An exposed phenylalanine, midway along a strand, lies at the center of this binding site on a bacterial 3-demethylubiquinone-9 3-methyltransferase. The binder is a 90-residue miniprotein.

The target, which may be one domain of the protein, has this sequence: MLTVEFTVLGISCLGLNGGPAFQPSEAFSFQVATEDQAETDRYWNAIVGNGGQESACGWCKDRWGVSWQITPIALTRAYTSPDRAAASRAFQAMMTMKKIDVAAIEAAVRGVG

The starting design is: DPLDLSGKRVSASVAVSESLRRPGESDEEFDRRMQPEAARLAVQHASRYGLRAAPKEPYVLSDDERREFLRRAGLDEDFSLIFQWRLPPQ

Modelled complex:
Amino acid sequence: MLTVEFTVLGISCLGLNGGPAFQPSEAFSFQVATEDQAETDRYWNAIVGNGGQESACGWCKDRWGVSWQITPIALTRAYTSPDRAAASRAFQAMMTMKKIDVAAIEAAVRGVG
Amino acid sequence: DPLDLSGKRVSASVAVSESLRRPGESDEEFDRRMQPEAARLAVQHASRYGLRAAPKEPYVLSDDERREFLRRAGLDEDFSLIFQWRLPPQ
């Protein structure tokens, strides 16, 4: 079986089993919901701190190149809010982040700078 | 600190490039054809991490959900089909 490793952002791949270079046609990832900043930090550090790489908007890659989305429920709650202006502010705040900062998301929802 | 997912819900997602669509293939035909391959990939990755297998029937993201997922992930809009499995609690 031929295995292809994907990267988030920029969509590039490396051949794993000595075959020719491969173009990505599928991108695999895991998503984990977290309850608070402490759990978010723990999962993020377990991935990024063990040979992984940071990426944007709560995404990171582990040392094997598999993508993970680490999403605190505060972000999900903001994102699905019936207050669409608050949801937009939370989304814009998230777009400036790598690991999600729960306090910053909550502040964006309230409209407080 | 090892990644400990005990008791957590984990989702697995496979985004499929439009480049894999055959000429004249409808969205429904494309979804049906790609689902078994995407499922194999999801099972393969879950197994590598010792995670319990996902249910067989994936959720297919709507166009709005897909665009939002891709925007957050920094992935190309060329990924026209995203399958998602909610894995059992770990």

All structures and effects on binding are computed, with none measured.

That phenylalanine is the target's F30, and the binder surrounds it with V10, A12, H45, Y49 and L51. The binder's first strand pairs with the target's backbone, its N-terminal loop rests against the target's Y43 and W68, and its second helix reaches the target's W59 and F91.

The first mutant, K8I in the N-terminal loop, is predicted to weaken binding. Lysine forms a salt bridge with the target's E39, hydrogen-bonds to the backbone of A33 and lies against Y43. Isoleucine touches the target's V32 and Y43 but can make neither polar interaction, which probably explains the loss. The binder also shifts, and its L3, D4 and L5 lose contact with Y43.

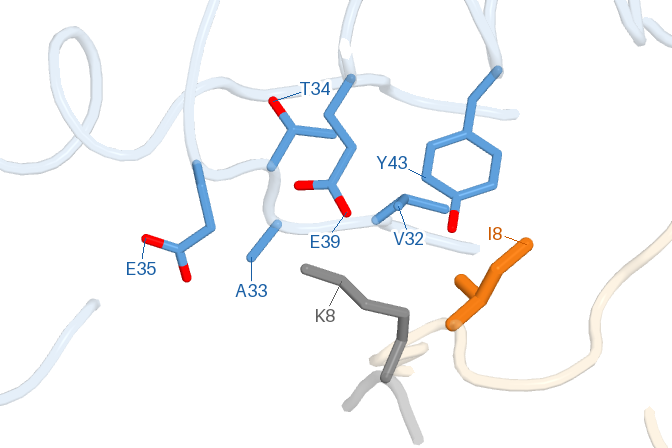
K8I near the target's A33, E39 and Y43, with the old side chain in gray, the new one in orange and target residues in blue. Only one of the repeated predictions is pictured each time, with dashes for its possible hydrogen bonds; the description keeps to bonds found in a majority of the models.

S17P, at the end of the first strand, is computed to be neutral and is not kept. Serine makes a backbone hydrogen bond with the target's S25. Proline, which has no amide hydrogen, gives up that bond and meets the target's I11, perhaps an even exchange.

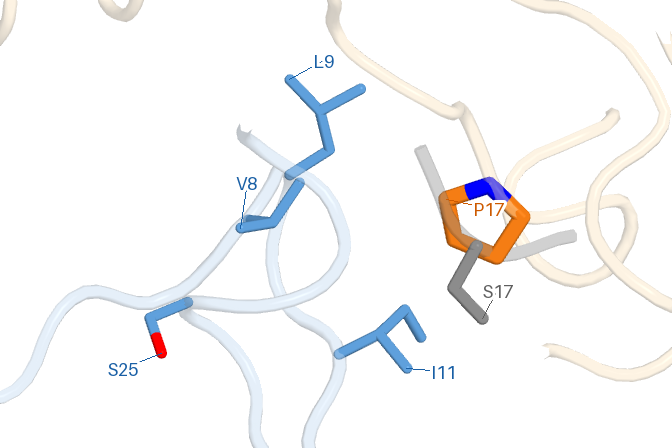
S17P with the target's V8, L9, I11 and S25.

For A12R, in the middle of the same strand, the predicted effect is strongly negative. Alanine fits its methyl group against the target's F28 and F30, whereas the arginine mutant cannot be placed on the target with confidence. A long, charged side chain most likely has no room between these rings.

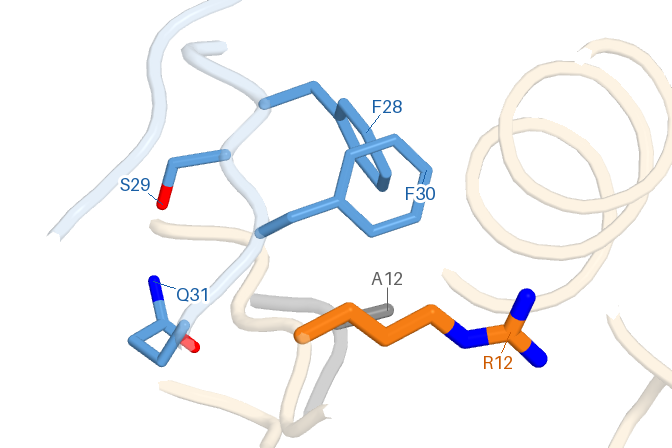
The A12R mutant laid onto the earlier design's pose, beside target residues F28 to Q31.

F79Y, in the loop after the second helix, is computed to be favorable and gives the new best design so far. Phenylalanine touches the target's E26 and A27, and tyrosine only A27, so the local contacts do not explain the gain. It may arise elsewhere: the binder's R48, R72 and L87 now meet the target's W64, Y79 and F30 respectively, although its Y49 leaves the target's V66 and its E68 leaves F91.

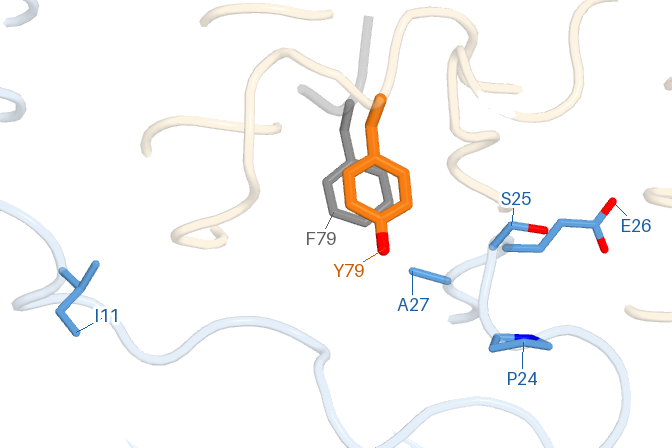
F79Y with the target's I11 and residues P24 to A27.

Added to that design, F69T in the second helix is predicted to weaken binding. In this background the phenylalanine only grazes the target's L16, S29, Q31 and W59. Threonine makes no lasting contact, and the binder changes position. The large ring may fill space that helps to seat the helix, even without close packing.

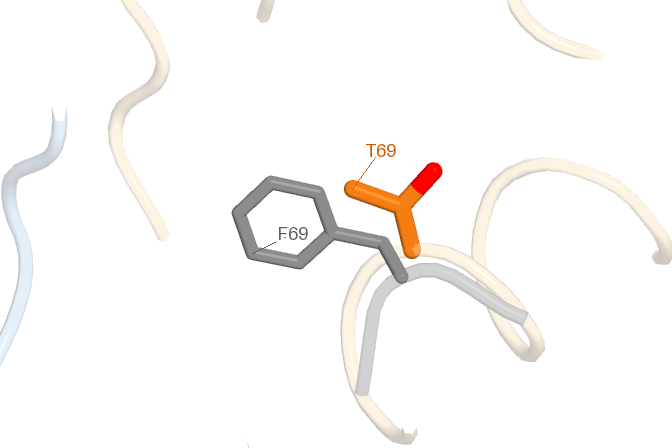
F69T, with the old binder laid onto the new pose and no target residue near enough to draw.

R71K, in the same helix, is computed to be unfavorable. Arginine lies against the target's F91, which lysine scarcely reaches. Since the charge is conserved, the difference probably comes from shape: the flat guanidinium group offers an aromatic ring more surface than an amino group does.

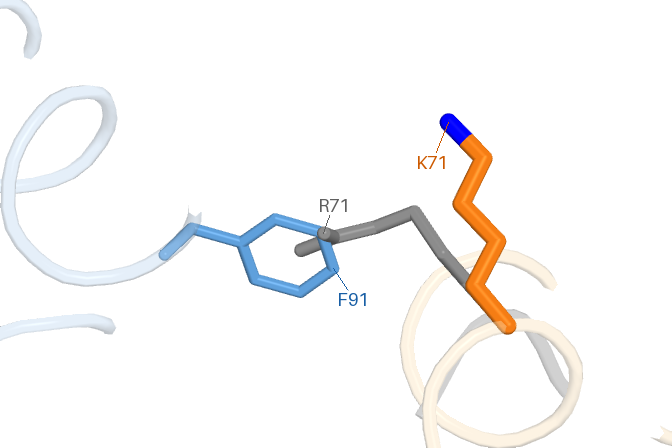
R71K and the target's F91, with the old binder laid onto the new pose.

Q44A, in the first helix, leaves predicted binding about the same and is set aside. Glutamine has no steady partner here, while alanine touches the target's F22 in a shifted pose. Changes elsewhere may cancel out. For example, the binder's R9 gains a backbone hydrogen bond with the target's A33, and its R72 loses one with W59.

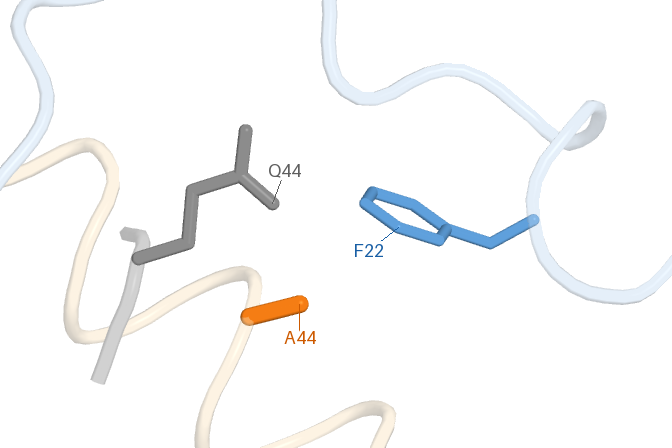
Q44A beside the target's F22.

The predicted effect of V10L, in the first strand, is negative. Valine sits against the target's F30 and V32; leucine keeps V32 but exchanges F30 for W68. The binder's L87 also leaves F30, and its S13 loses a hydrogen bond to the target's Q31. Despite new contacts elsewhere, the shorter, β-branched valine appears to fit this space better.

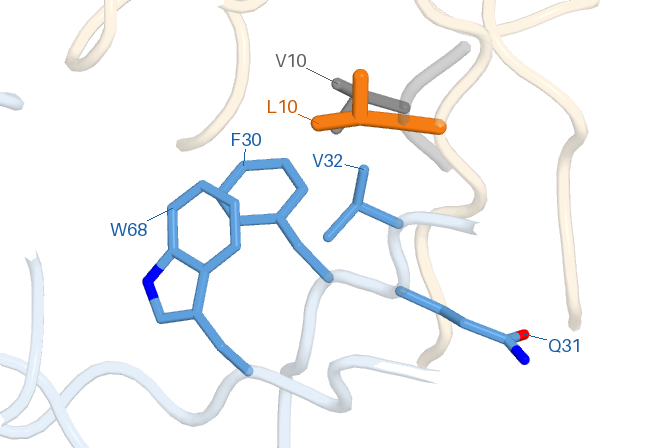
V10L among the target's F30, Q31, V32 and W68.

R9V, just before that strand, has little predicted effect and is not retained. Arginine merely brushes the target's Q31, V32 and A33, and valine brushes only V32. The binder's V10 loses its own contact with V32, but the side chain at position 9 seems to contribute little either way.

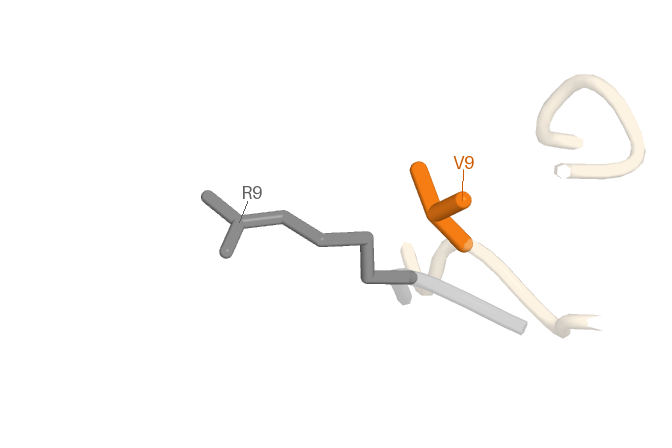
R9V, with no target residue close enough to be drawn.

S17P, tried again with F79Y present, is computed to make no appreciable difference, and serine stays. The backbone bond to the target's S25 disappears once more, and this time proline only skims F22. The binder's L20 and Y79 also part from the target's S25 and A27, which suggests that this edge of the interface bears little load.

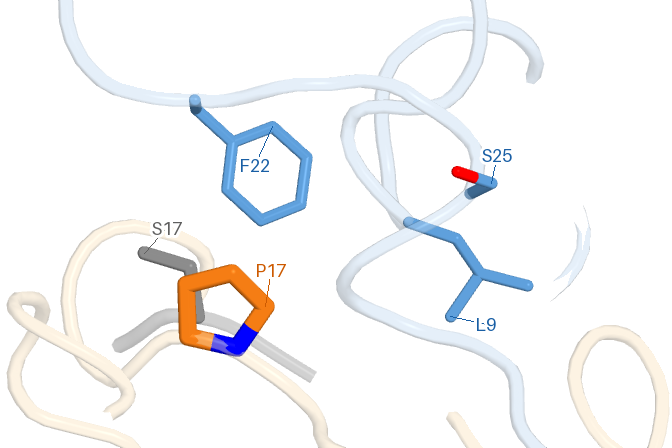
S17P with the target's L9, F22 and S25.

S13G, in the first strand, is predicted to weaken binding. Glycine preserves the backbone pairing with the target's S29 but lacks the hydroxyl that bonds to Q31. The binder's L3, V10 and R72 lose contacts too. Glycine is flexible and a poor strand former, so a looser strand may matter as much as the missing hydrogen bond.

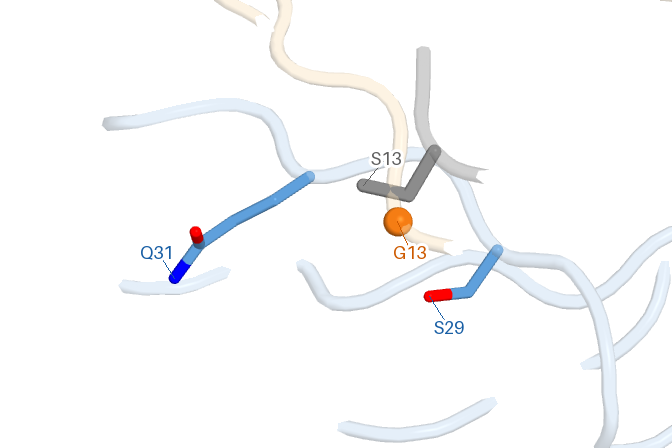
S13G opposite the target's S29 and Q31.

For E68I, in the second helix, the predicted effect is positive, and the substitution joins F79Y in the best design so far. Glutamate hardly touches the target's Y79, whereas isoleucine packs against both Y79 and F91. A branched hydrocarbon plausibly suits this aromatic patch better than a carboxylate, which is costly to remove from water. The pose also shifts: among other changes, the binder's L5 and A15 settle onto the target's V32 and A27, and its S13 loses the bond to Q31.

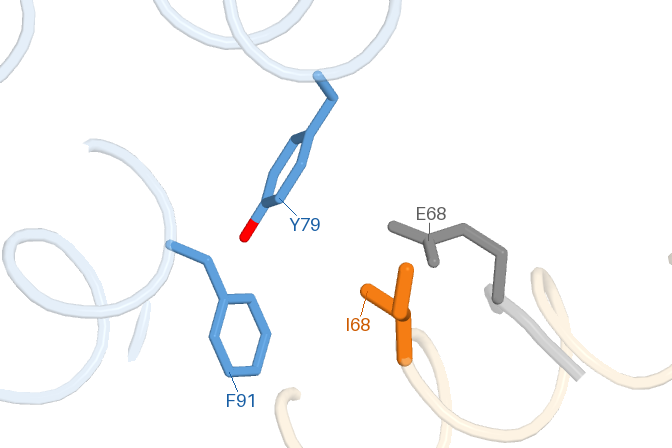
E68I with the target's Y79 and F91.

V10R, back in the first strand, is computed to be unfavorable. Valine's contact with the target's F30 is lost, and arginine makes only glancing contact with Q31 and V32. As the binder moves, its H45 also leaves F30, and its L3 leaves the target's I47 and W68. Both leucine and arginine give up F30 at this position, which points to a need for compact shape as well as nonpolar character.

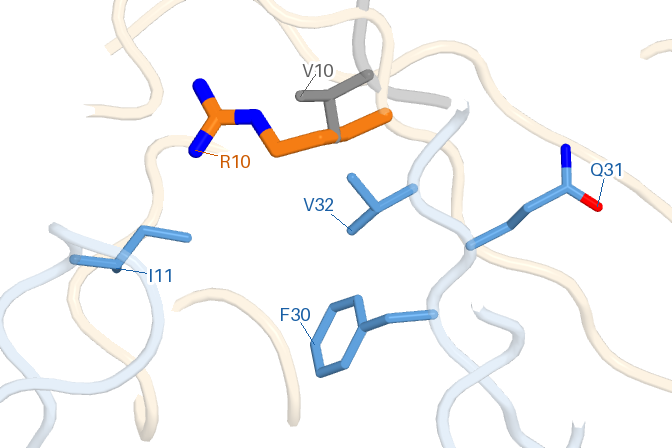
V10R near the target's I11, F30, Q31 and V32.

Farther along the strand, V14L is neutral in the prediction and is not carried forward. Leucine retains valine's contact with the target's F28 and extends to F22, while the binder's H45 loses the target's V66. There seems to be room for a larger nonpolar group here, though no clear reward for it.

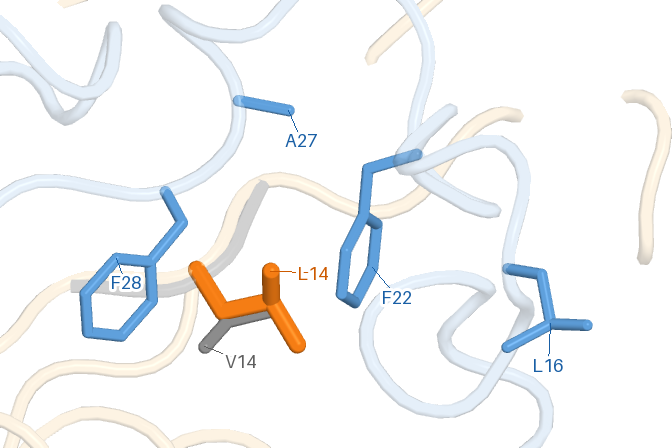
V14L among the target's L16, F22, A27 and F28.

S13Y is predicted to strengthen binding, and this mutant becomes the best design so far. In the design carrying E68I, serine contributes only its backbone pairing with the target's S29. Tyrosine keeps that pairing and lies against Q31. Taken with the glycine result, this suggests that the position benefits from a side chain that engages Q31 and supports a strand conformation.

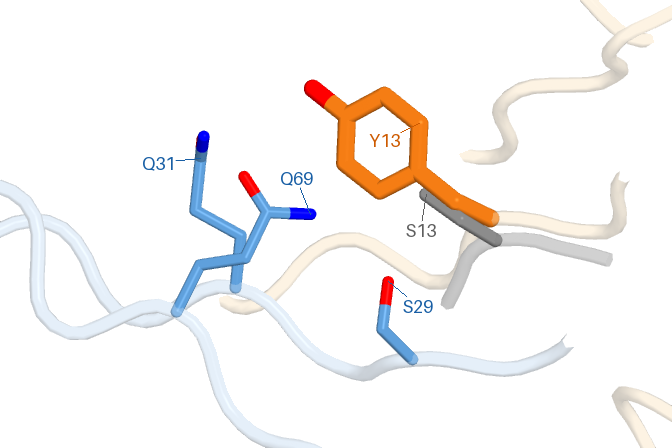
S13Y with the target's S29, Q31 and Q69.

Q44E, in the first helix, is computed to change little and is not adopted. Glutamine by now rests on the target's F6, and glutamate finds no stable contact, although the binder's Y49 picks up the target's I11. With alanine also neutral, position 44 appears to be peripheral.

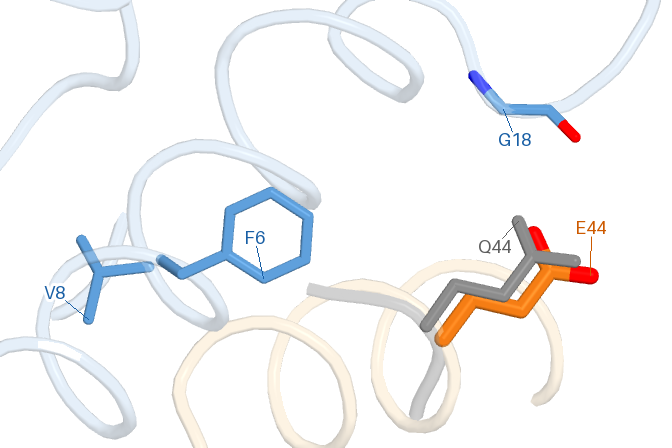
Q44E near the target's F6, V8 and G18.

The best design overall combines S13Y, E68I and F79Y. It is predicted to bind far better than the starting design, and its interface is modelled with confidence.

Its sequence is: DPLDLSGKRVSAYVAVSESLRRPGESDEEFDRRMQPEAARLAVQHASRYGLRAAPKEPYVLSDDERRIFLRRAGLDEDYSLIFQWRLPPQ

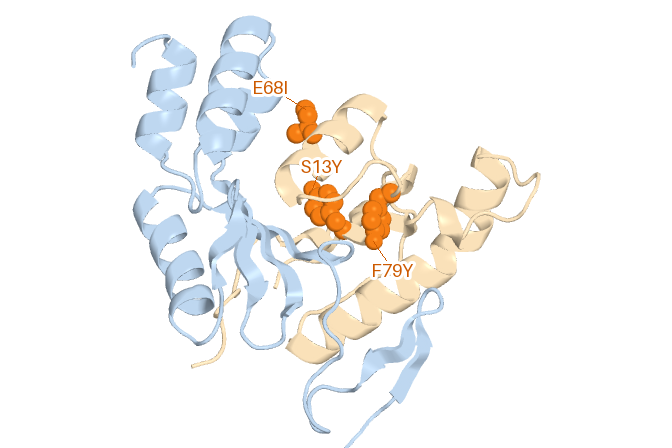
The final complex, with the target in pale blue, the binder in pale orange and the side chains that differ from the start as orange spheres.

Against this target, the predictions favor a binder strand whose backbone, at positions 11, 13 and 15, pairs with the target's Q31, S29 and A27. The side chains facing the target's F28 and F30 are best kept nonpolar and closely fitted: valine at 10, alanine at 12, and valine or leucine at 14. The binder's H45 and Y49 complete the cover over F30, though neither is varied here. On the other face of the strand, tyrosine at 13 is preferred against the target's Q31.

On the flanks, the predictions favor lysine at 8 for the target's E39 and A33, a nonpolar side chain such as isoleucine at 68 for its Y79 and F91, phenylalanine at 69 near its W59, and arginine at 71 against F91. Tyrosine is preferred at binder position 79, for less obvious reasons, while positions 9, 17 and 44 tolerate the substitutions tried. The changes computed to be costly are longer side chains at 10, glycine at 13, loss of the lysine at 8, smaller side chains at 69 and 71 and, most of all, a bulky charged residue at 12.